# Designing a nanobody against a nucleotidyltransferase domain

The target is a nucleotidyltransferase domain protein from Acididesulfobacillus acetoxydans.

Target sequence: MLAFEAEIADITRQIGERFNPEQVYLFGSCAKGWAHSRSDIDLCIIMPTRDKRVLVRDMLLELNYERDVDIVVYTPEEWSKHSQDPSTFANVIRRTGVKLRG

Starting nanobody, numbered sequentially rather than by an antibody scheme: EVQLLESGGGLVQPGGSLRLSCAASGRPISSLWMAWFRQAPGKERELVSEIDRFGNTNYADSVKGRFTISRDNSKNTLYLQMNSLKPEDTAVYYCNALGLRRRSADDYWGQGTLVTVSS

Backbone model:
């Protein structure tokens, strides 16, 4: 069961509408069912970008959310390469995260 | 709230190596998106390498295979190991930390450390 399900659904909807990523995963304590009142919503966004830092800033400024949100971005090429490699953080997300979109 | 202090720059011959350090204070570097940037005279500042809070690293194509970014959370210090240095690597190298919070993204910059690669 996902902690903060309504909040997560709403921010995922906004991300889809404004940024149209290929995939979105929830990870971290919310995905594992370990969340508590101060837990962040940790999101992994898979989409093309020439500048991940600009993309994350745009998301944080344009989206509406109350809870702290942490965003990691992989390009589709990076995701394809790294999510299959057990030594990578992308692989941890693929194995233990919850796919929200894509 | 975050202060960054670079060290380790200097003069080195082509093919040589240097290790840059960036000591951080104010926040744990494990909670920050850390990076090295560089700026050569008359050129724009460019990203050299970065490491996010989850340990994912990226490198500029020009340094891939020669430079390695790393961090030591217990010393709150970011490193850049630079091998096989070329004259084109001559620049002031800056440590950067990006703190991401609700509706804001705050950059913190060090003062820079000069790396000169010359015969």
């Amino acid at each position: 069961m996902l902690a903060f399900e309504a909040e997560i659904a709403d921010i995922t909807r906004q991300i889809g509408e404004r940024f149209n990523p290929e995939q979105v995963y929830l990870f971290g304590s919310c995905a594992k069912g370990w969340a508590h009142s101060r837990s962040d919503i940790d999101l992994c966004i898979i989409m093309p970008t020439r500048d991940k830092r600009v993309l994350v800033r745009d998301m944080l400024l344009e989206l509406n959310y109350e809870r702290d949100v942490d965003i990691v971005v992989y390009t589709p090429e990076e995701w394809s390469k790294h999510s299959q490699d057990p030594s990578t953080f992308a692989n941890v997300i693929r194995r233990t995260g919850v796919k929200l979109r894509g | 709230e975050v202060q960054l202090l670079e060290s380790g720059g200097g003069l080195v011959q082509p093919g040589g190596s240097l290790r840059l350090s960036c000591a951080a204070s104010g926040r744990p570097i494990s909670s920050l998106w850390m990076a090295w940037f560089r700026q050569a005279p008359g050129k724009e500042r460019e990203l050299v390498s970065e490491i996010d809070r989850f340990g994912n690293t990226n490198y500029a194509d020009s340094v891939k295979g020669r430079f390695t970014i790393s961090r030591d959370n217990s010393k709150n210090t970011l490193y850049l190991q630079m091998n096989s240095l070329k004259p084109e690597d001559t620049a002031v190298y800056y440590c950067n930390a990006l703190g991401l919070r609700r509706r804001s993204a705050d950059d913190y910059w060090g003062q820079g450390t000069l790396v000169t690669v010359s015969s």

Nothing here is measured in a lab: the structures are predictions, and each effect is judged by how the model rates the interface.

## Round 1

What do N58R and R102I do together? Binder Asn58, in CDR2, only grazes target Lys52 and Glu78. Binder Arg102, in CDR3, lies against target Tyr65 and Glu66, hydrogen-bonds to the Glu66 backbone and forms a salt bridge with Asp68.

Result: The variant is far less likely to bind, by the model, and the starting design remains the parent. No reliable pose emerges. Isoleucine cannot reproduce arginine's polar bonds to this loop, a plausible cost, though Arg58 may also contribute.

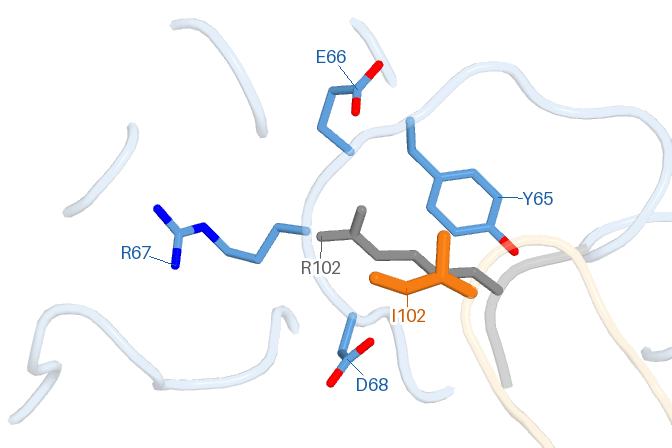
R102I beside target Tyr65, Glu66, Arg67 and Asp68, with the old side chain gray, the new one orange and target residues blue. Dashes in these pictures mark polar contacts in a single prediction; the description keeps to bonds found in a majority of the models.

## Round 2

How does F54W affect the complex? Binder Phe54, in CDR2, rests on target Phe27, Phe89 and the strand residues Asp70 and Val72.

Result: The modelled interface improves, and this variant becomes the parent. Trp54 keeps all those partners and adds target Ile71, so its broader ring probably covers this mostly hydrophobic patch more fully. Elsewhere, binder Arg103 gains a hydrogen bond to the target Leu63 backbone, while binder Arg53 and Arg102 lose their packing with target Asp70 and Glu66, respectively.

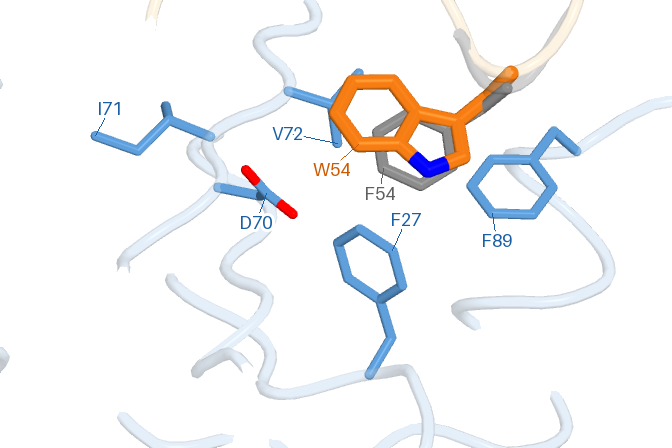
F54W with target Phe27, Asp70, Ile71, Val72 and Phe89.

## Round 3

What follows from R53H? Binder Arg53, in CDR2, forms a salt bridge with target Asp70.

Result: The replacement is predicted to destabilize the complex severely, so the parent stays. The model cannot place the nanobody with confidence. Histidine is shorter and mostly uncharged at neutral pH, which likely leaves Asp70 without its positive partner.

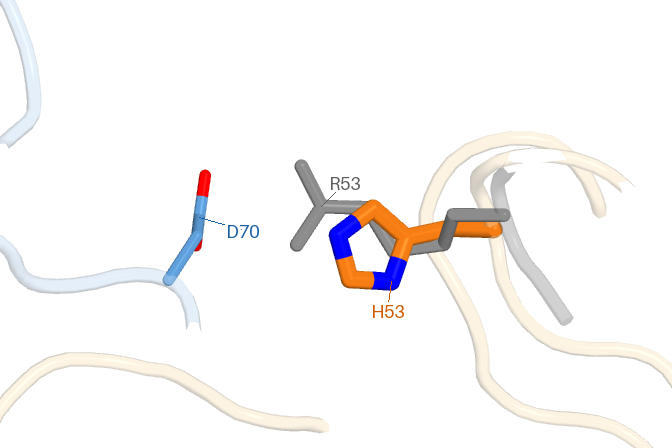
R53H with target Asp70.

## Round 4

What does R103H do in CDR3? Binder Arg103 hydrogen-bonds to target Asn64 and to the backbone of Leu63 and Tyr65, and its own backbone also bonds to Tyr65.

Result: This design is superior by the score and takes over as parent. His103 gives up Leu63 and Asn64 but retains the Tyr65 bonds and now nestles against that residue. Binder Arg102 also comes to rest on Tyr65, while binder Leu100 loses target Val56. A compact ring that both packs and hydrogen-bonds may suit this loop better than a long, flexible chain.

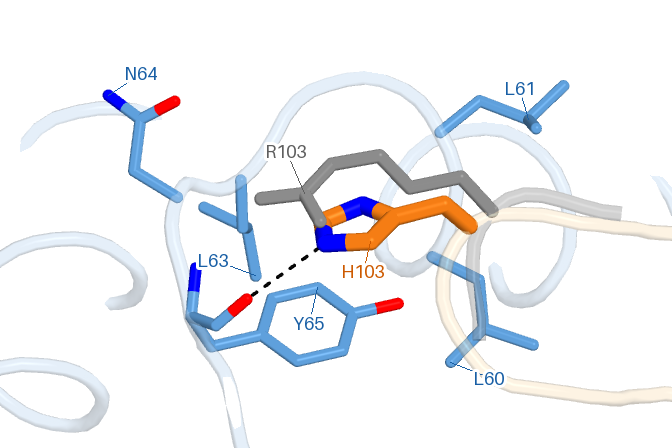
R103H with target Leu60, Leu61, Leu63, Asn64 and Tyr65.

## Round 5

How do R53K and L100F fare as a pair? Binder Arg53 pairs with target Asp70, and binder Leu100, in CDR3, leans on Leu60 in a target helix.

Result: Together they are predicted to strengthen binding, and both are carried forward. Lys53 preserves the salt bridge and also lies against Asp70. Phe100 spans target Val56, Arg57 and Leu60. A retained charge and wider coverage of the helix could explain the gain, but neither replacement can be credited alone.

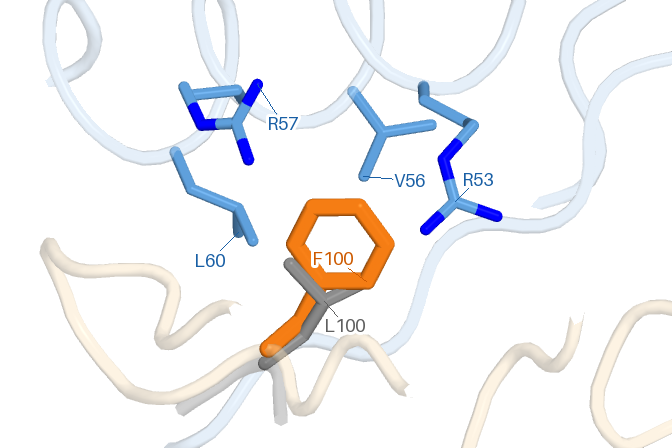
L100F with target Arg53, Val56, Arg57 and Leu60.

## Round 6

What happens with S31A and D107E? Binder Ser31, in CDR1, has no lasting contact with the target. Binder Asp107, in CDR3, forms salt bridges with target Arg53 and Arg57.

Result: The modelled interface is about as good as before, and the parent is kept. Ala31 has no steady partner either, Glu107 only brushes the two arginines, and binder Ala105 loses target Arg57. The contacts do not explain why these losses cost so little.

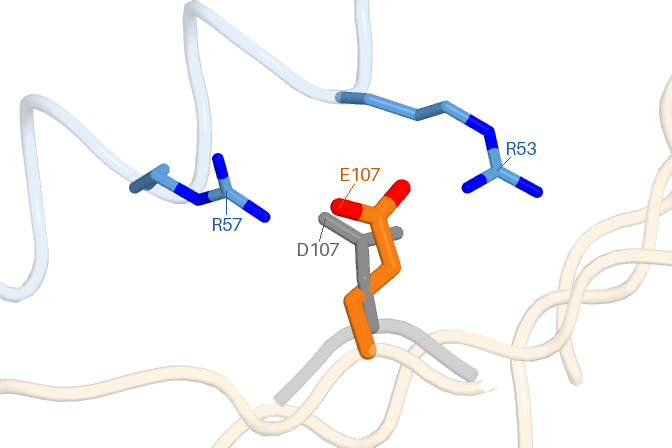
D107E with target Arg53 and Arg57.

## Round 7

What is the effect of M34W with W54T? Binder Met34, in CDR1, has only slight contact with target Arg53. Binder Trp54 covers target Phe27, Asp70, Ile71, Val72 and Phe89.

Result: The modelled interface deteriorates sharply, and both replacements are dropped. No dependable pose is found. Threonine is probably too small to cover the patch. Position 34 usually points into a nanobody's core, so tryptophan there might also disturb the fold.

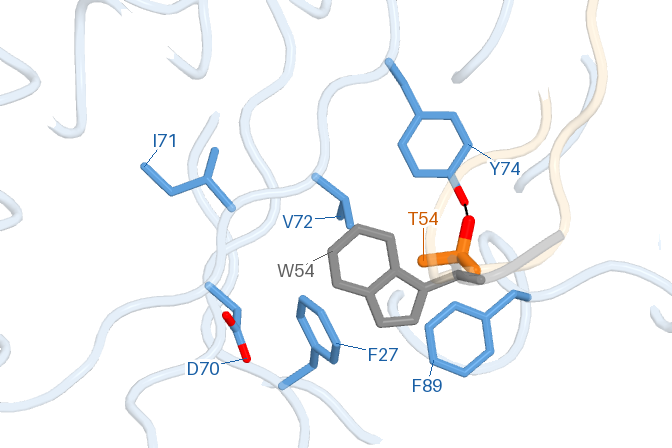
W54T with target Phe27, Asp70, Ile71, Val72, Tyr74 and Phe89.

## Round 8

How does the design respond to D52P? Binder Asp52, in CDR2, makes only glancing contact with target Val72.

Result: Binding becomes much less likely, by the model, and the parent stands. The predicted placement is uncertain, and so faint a contact does not account for the loss. Proline restricts the backbone and may distort the loop that presents binder Lys53 and Trp54.

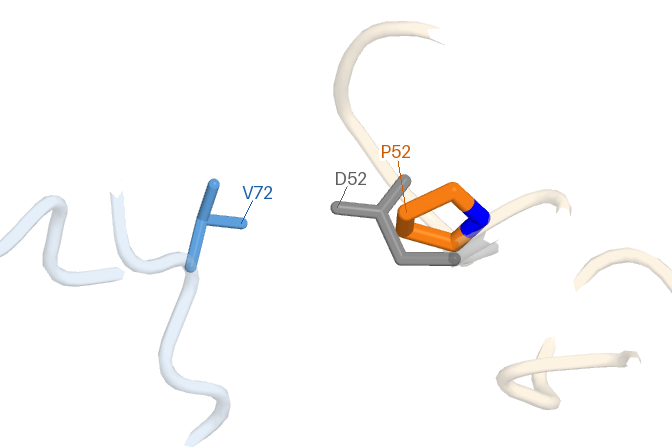
D52P with target Val72.

## Round 9

What does N58D change? In the parent, binder Asn58 has no consistent target partner.

Result: The variant is far inferior by the score and is set aside. Asp58 puts a negative charge close to target Glu78. Since asparagine and aspartate are similar in size, repulsion is the likely cause.

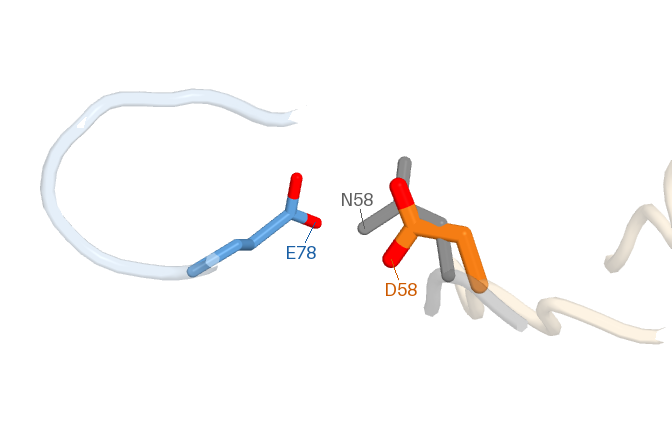
N58D with target Glu78.

## Round 10

What comes of combining W33I and H103F? Binder Trp33, in CDR1, sits against target Lys52, Arg53 and Val56. In the current parent, binder His103 rests on target Tyr65 and hydrogen-bonds to the backbone of both Leu60 and Tyr65.

Result: The pair is predicted to weaken binding greatly, leaving the parent in place. The model settles on no convincing arrangement. Isoleucine offers the helix much less surface, and phenylalanine lacks histidine's hydrogen-bonding nitrogens. Either could be responsible.

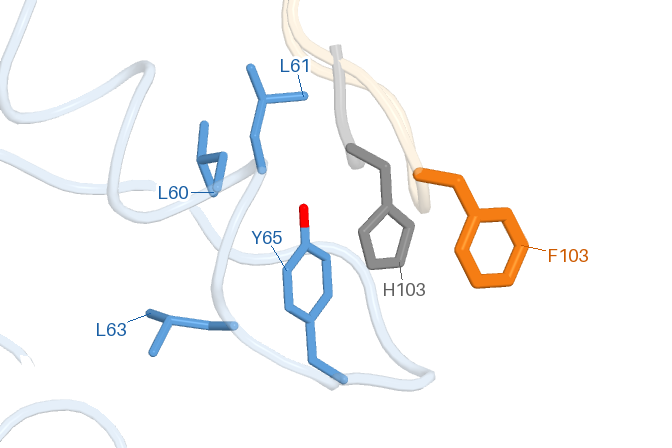
H103F with target Leu60, Leu61, Leu63 and Tyr65.

## Round 11

What does D107E do on its own? Binder Asp107 pairs with target Arg53 and Arg57.

Result: Predicted binding is essentially unchanged, so the parent keeps Asp107. This time Glu107 holds both salt bridges, though binder Ala105 again loses target Arg57. The position seems to accept either length of acidic side chain.

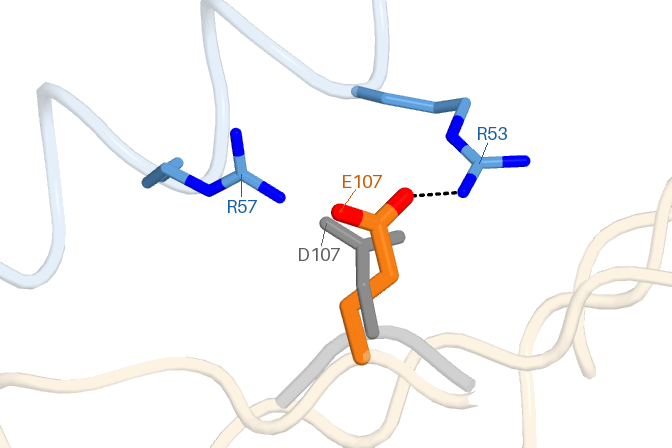
D107E with target Arg53 and Arg57.

## Round 12

How does A35Q play out? Binder Ala35, at the end of CDR1, scarcely reaches target Arg53.

Result: A large destabilization of the complex is predicted, and the replacement is discarded. There is no trustworthy pose to inspect. Glutamine may crowd the space where target Arg53 meets binder Glu50, Asn96 and Asp107.

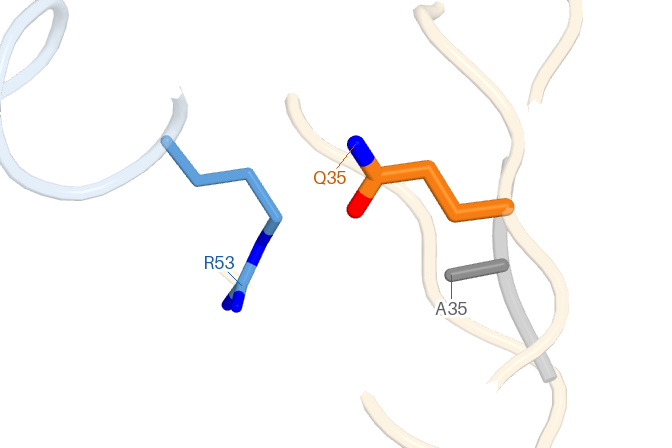
A35Q with target Arg53.

## Round 13

What do W54Y and R102N do in combination? Binder Trp54 covers the patch around target Phe27, Val72 and Phe89. Binder Arg102 touches target Tyr65, bonds to the Glu66 backbone and pairs with Asp68.

Result: By the model, this variant is much less likely to bind, and the parent is retained. Its position on the target is unresolved. Tyrosine brings a smaller ring and a hydroxyl to a largely nonpolar patch, while asparagine lacks arginine's charge and reach. Their effects cannot be separated.

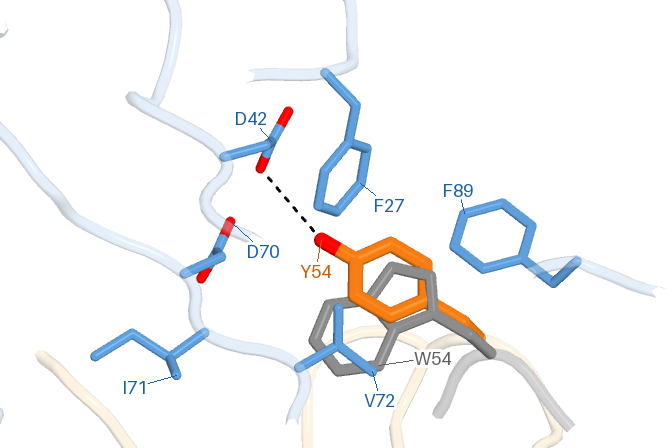
W54Y with target Phe27, Asp42, Asp70, Ile71, Val72 and Phe89.

## Round 14

Where do W33D and N96V lead? Binder Trp33 lies across target Lys52, Arg53 and Val56, and binder Asn96, in CDR3, hydrogen-bonds to target Arg53.

Result: The modelled interface deteriorates badly, so neither replacement is kept. The model offers no credible docking. Although aspartate might seem suited to basic neighbours, it gives up the ring's broad surface, and valine cannot make asparagine's side-chain bond. Either loss, or both, may matter.

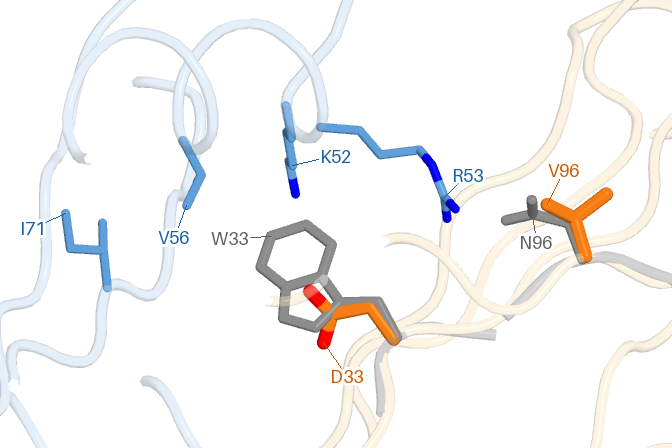
W33D and N96V laid onto the parent's pose, with target Lys52, Arg53, Val56 and Ile71.

## Round 15

What is the consequence of H103G? Binder His103 lies against target Tyr65 and bonds to the Leu60 and Tyr65 backbone, with a further bond from its own backbone to Tyr65.

Result: Predicted binding weakens drastically, and the parent carries on. No pose is well supported. Glycine removes the side-chain contacts that both histidine and arginine offer here, and it may also make CDR3 too flexible.

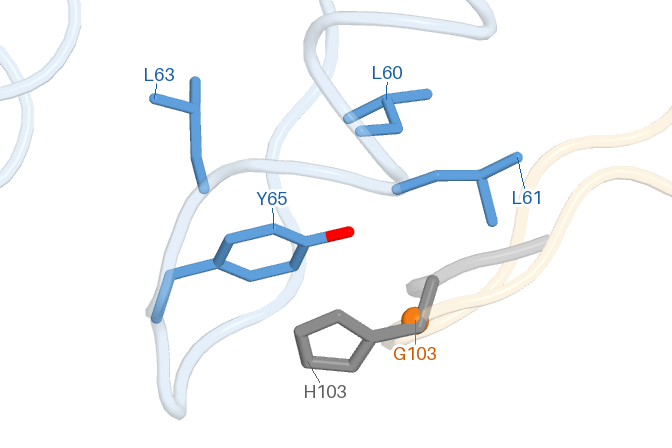
H103G with target Leu60, Leu61, Leu63 and Tyr65.

## Round 16

How does F100W affect the interface? Binder Phe100 lies along target Val56, Arg57 and Leu60.

Result: By the score, the variant is greatly inferior, and the parent keeps Phe100. Trp100 still touches Leu60 and gains a hydrogen bond to the target Val69 backbone, but it loses Val56 and Arg57. Binder Arg102 also loses target Tyr65, and binder His103 loses its bond to target Leu60. The bulkier ring probably sits differently and unsettles its CDR3 neighbours.

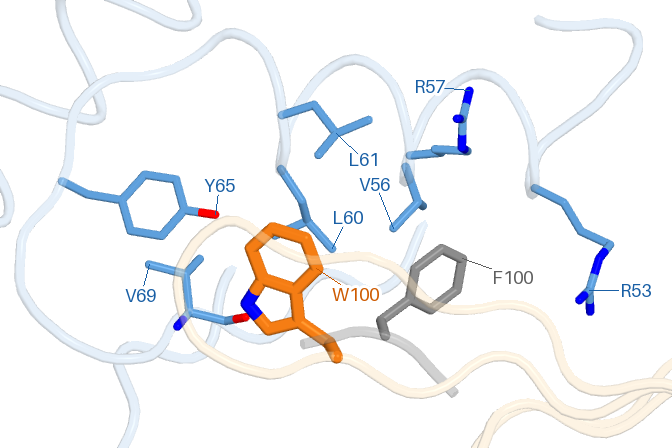
F100W with target Arg53, Val56, Arg57, Leu60, Leu61, Tyr65 and Val69.

## The best design

The best design is the parent from round 5, carrying R53K, F54W, L100F and R103H. It is far superior to the start by the score, and its interface is predicted with confidence.

Final sequence: EVQLLESGGGLVQPGGSLRLSCAASGRPISSLWMAWFRQAPGKERELVSEIDKWGNTNYADSVKGRFTISRDNSKNTLYLQMNSLKPEDTAVYYCNALGFRRHSADDYWGQGTLVTVSS

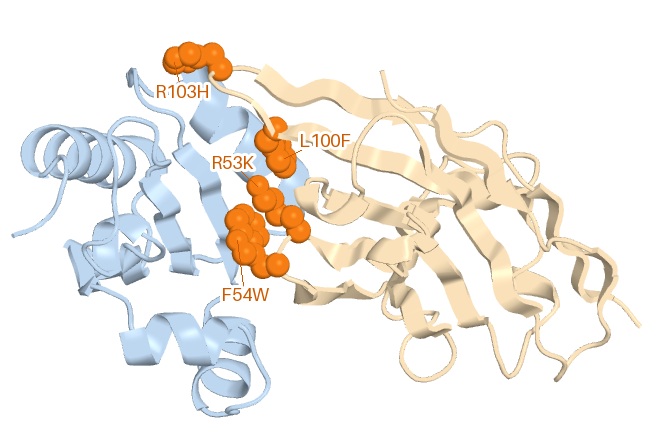
The whole final complex, with the target pale blue, the binder pale orange and the side chains that differ from the start as orange spheres.

## What this target wants from a binder

At the target's strand and nearby phenylalanines, the predictions favor a broad aromatic at binder position 54, with tryptophan ahead of phenylalanine. Beside it, they favor lysine or arginine at 53 to pair with target Asp70. Binder Asn56, never varied, bonds to target Tyr74.

Along the target helix, the favored design places Trp33 and Phe100 on either side of target Val56, although the evidence for Trp33 and for Phe100 over leucine comes from paired replacements. Binder Glu50, Asn96 and Leu98 surround target Arg53, and aspartate or glutamate at 107 can pair with target Arg53 and Arg57.

At the target loop, the predictions favor histidine at binder position 103, packing and hydrogen-bonding with target Tyr65. Binder Arg102, which pairs with target Asp68, appears worth keeping, though it is never replaced alone.

The predictions argue against histidine at binder position 53, tryptophan at 100 and glycine at 103. They also disfavor glutamine at 35, proline at 52 and a negative charge at 58, even though the original residues there make little or no contact with the target.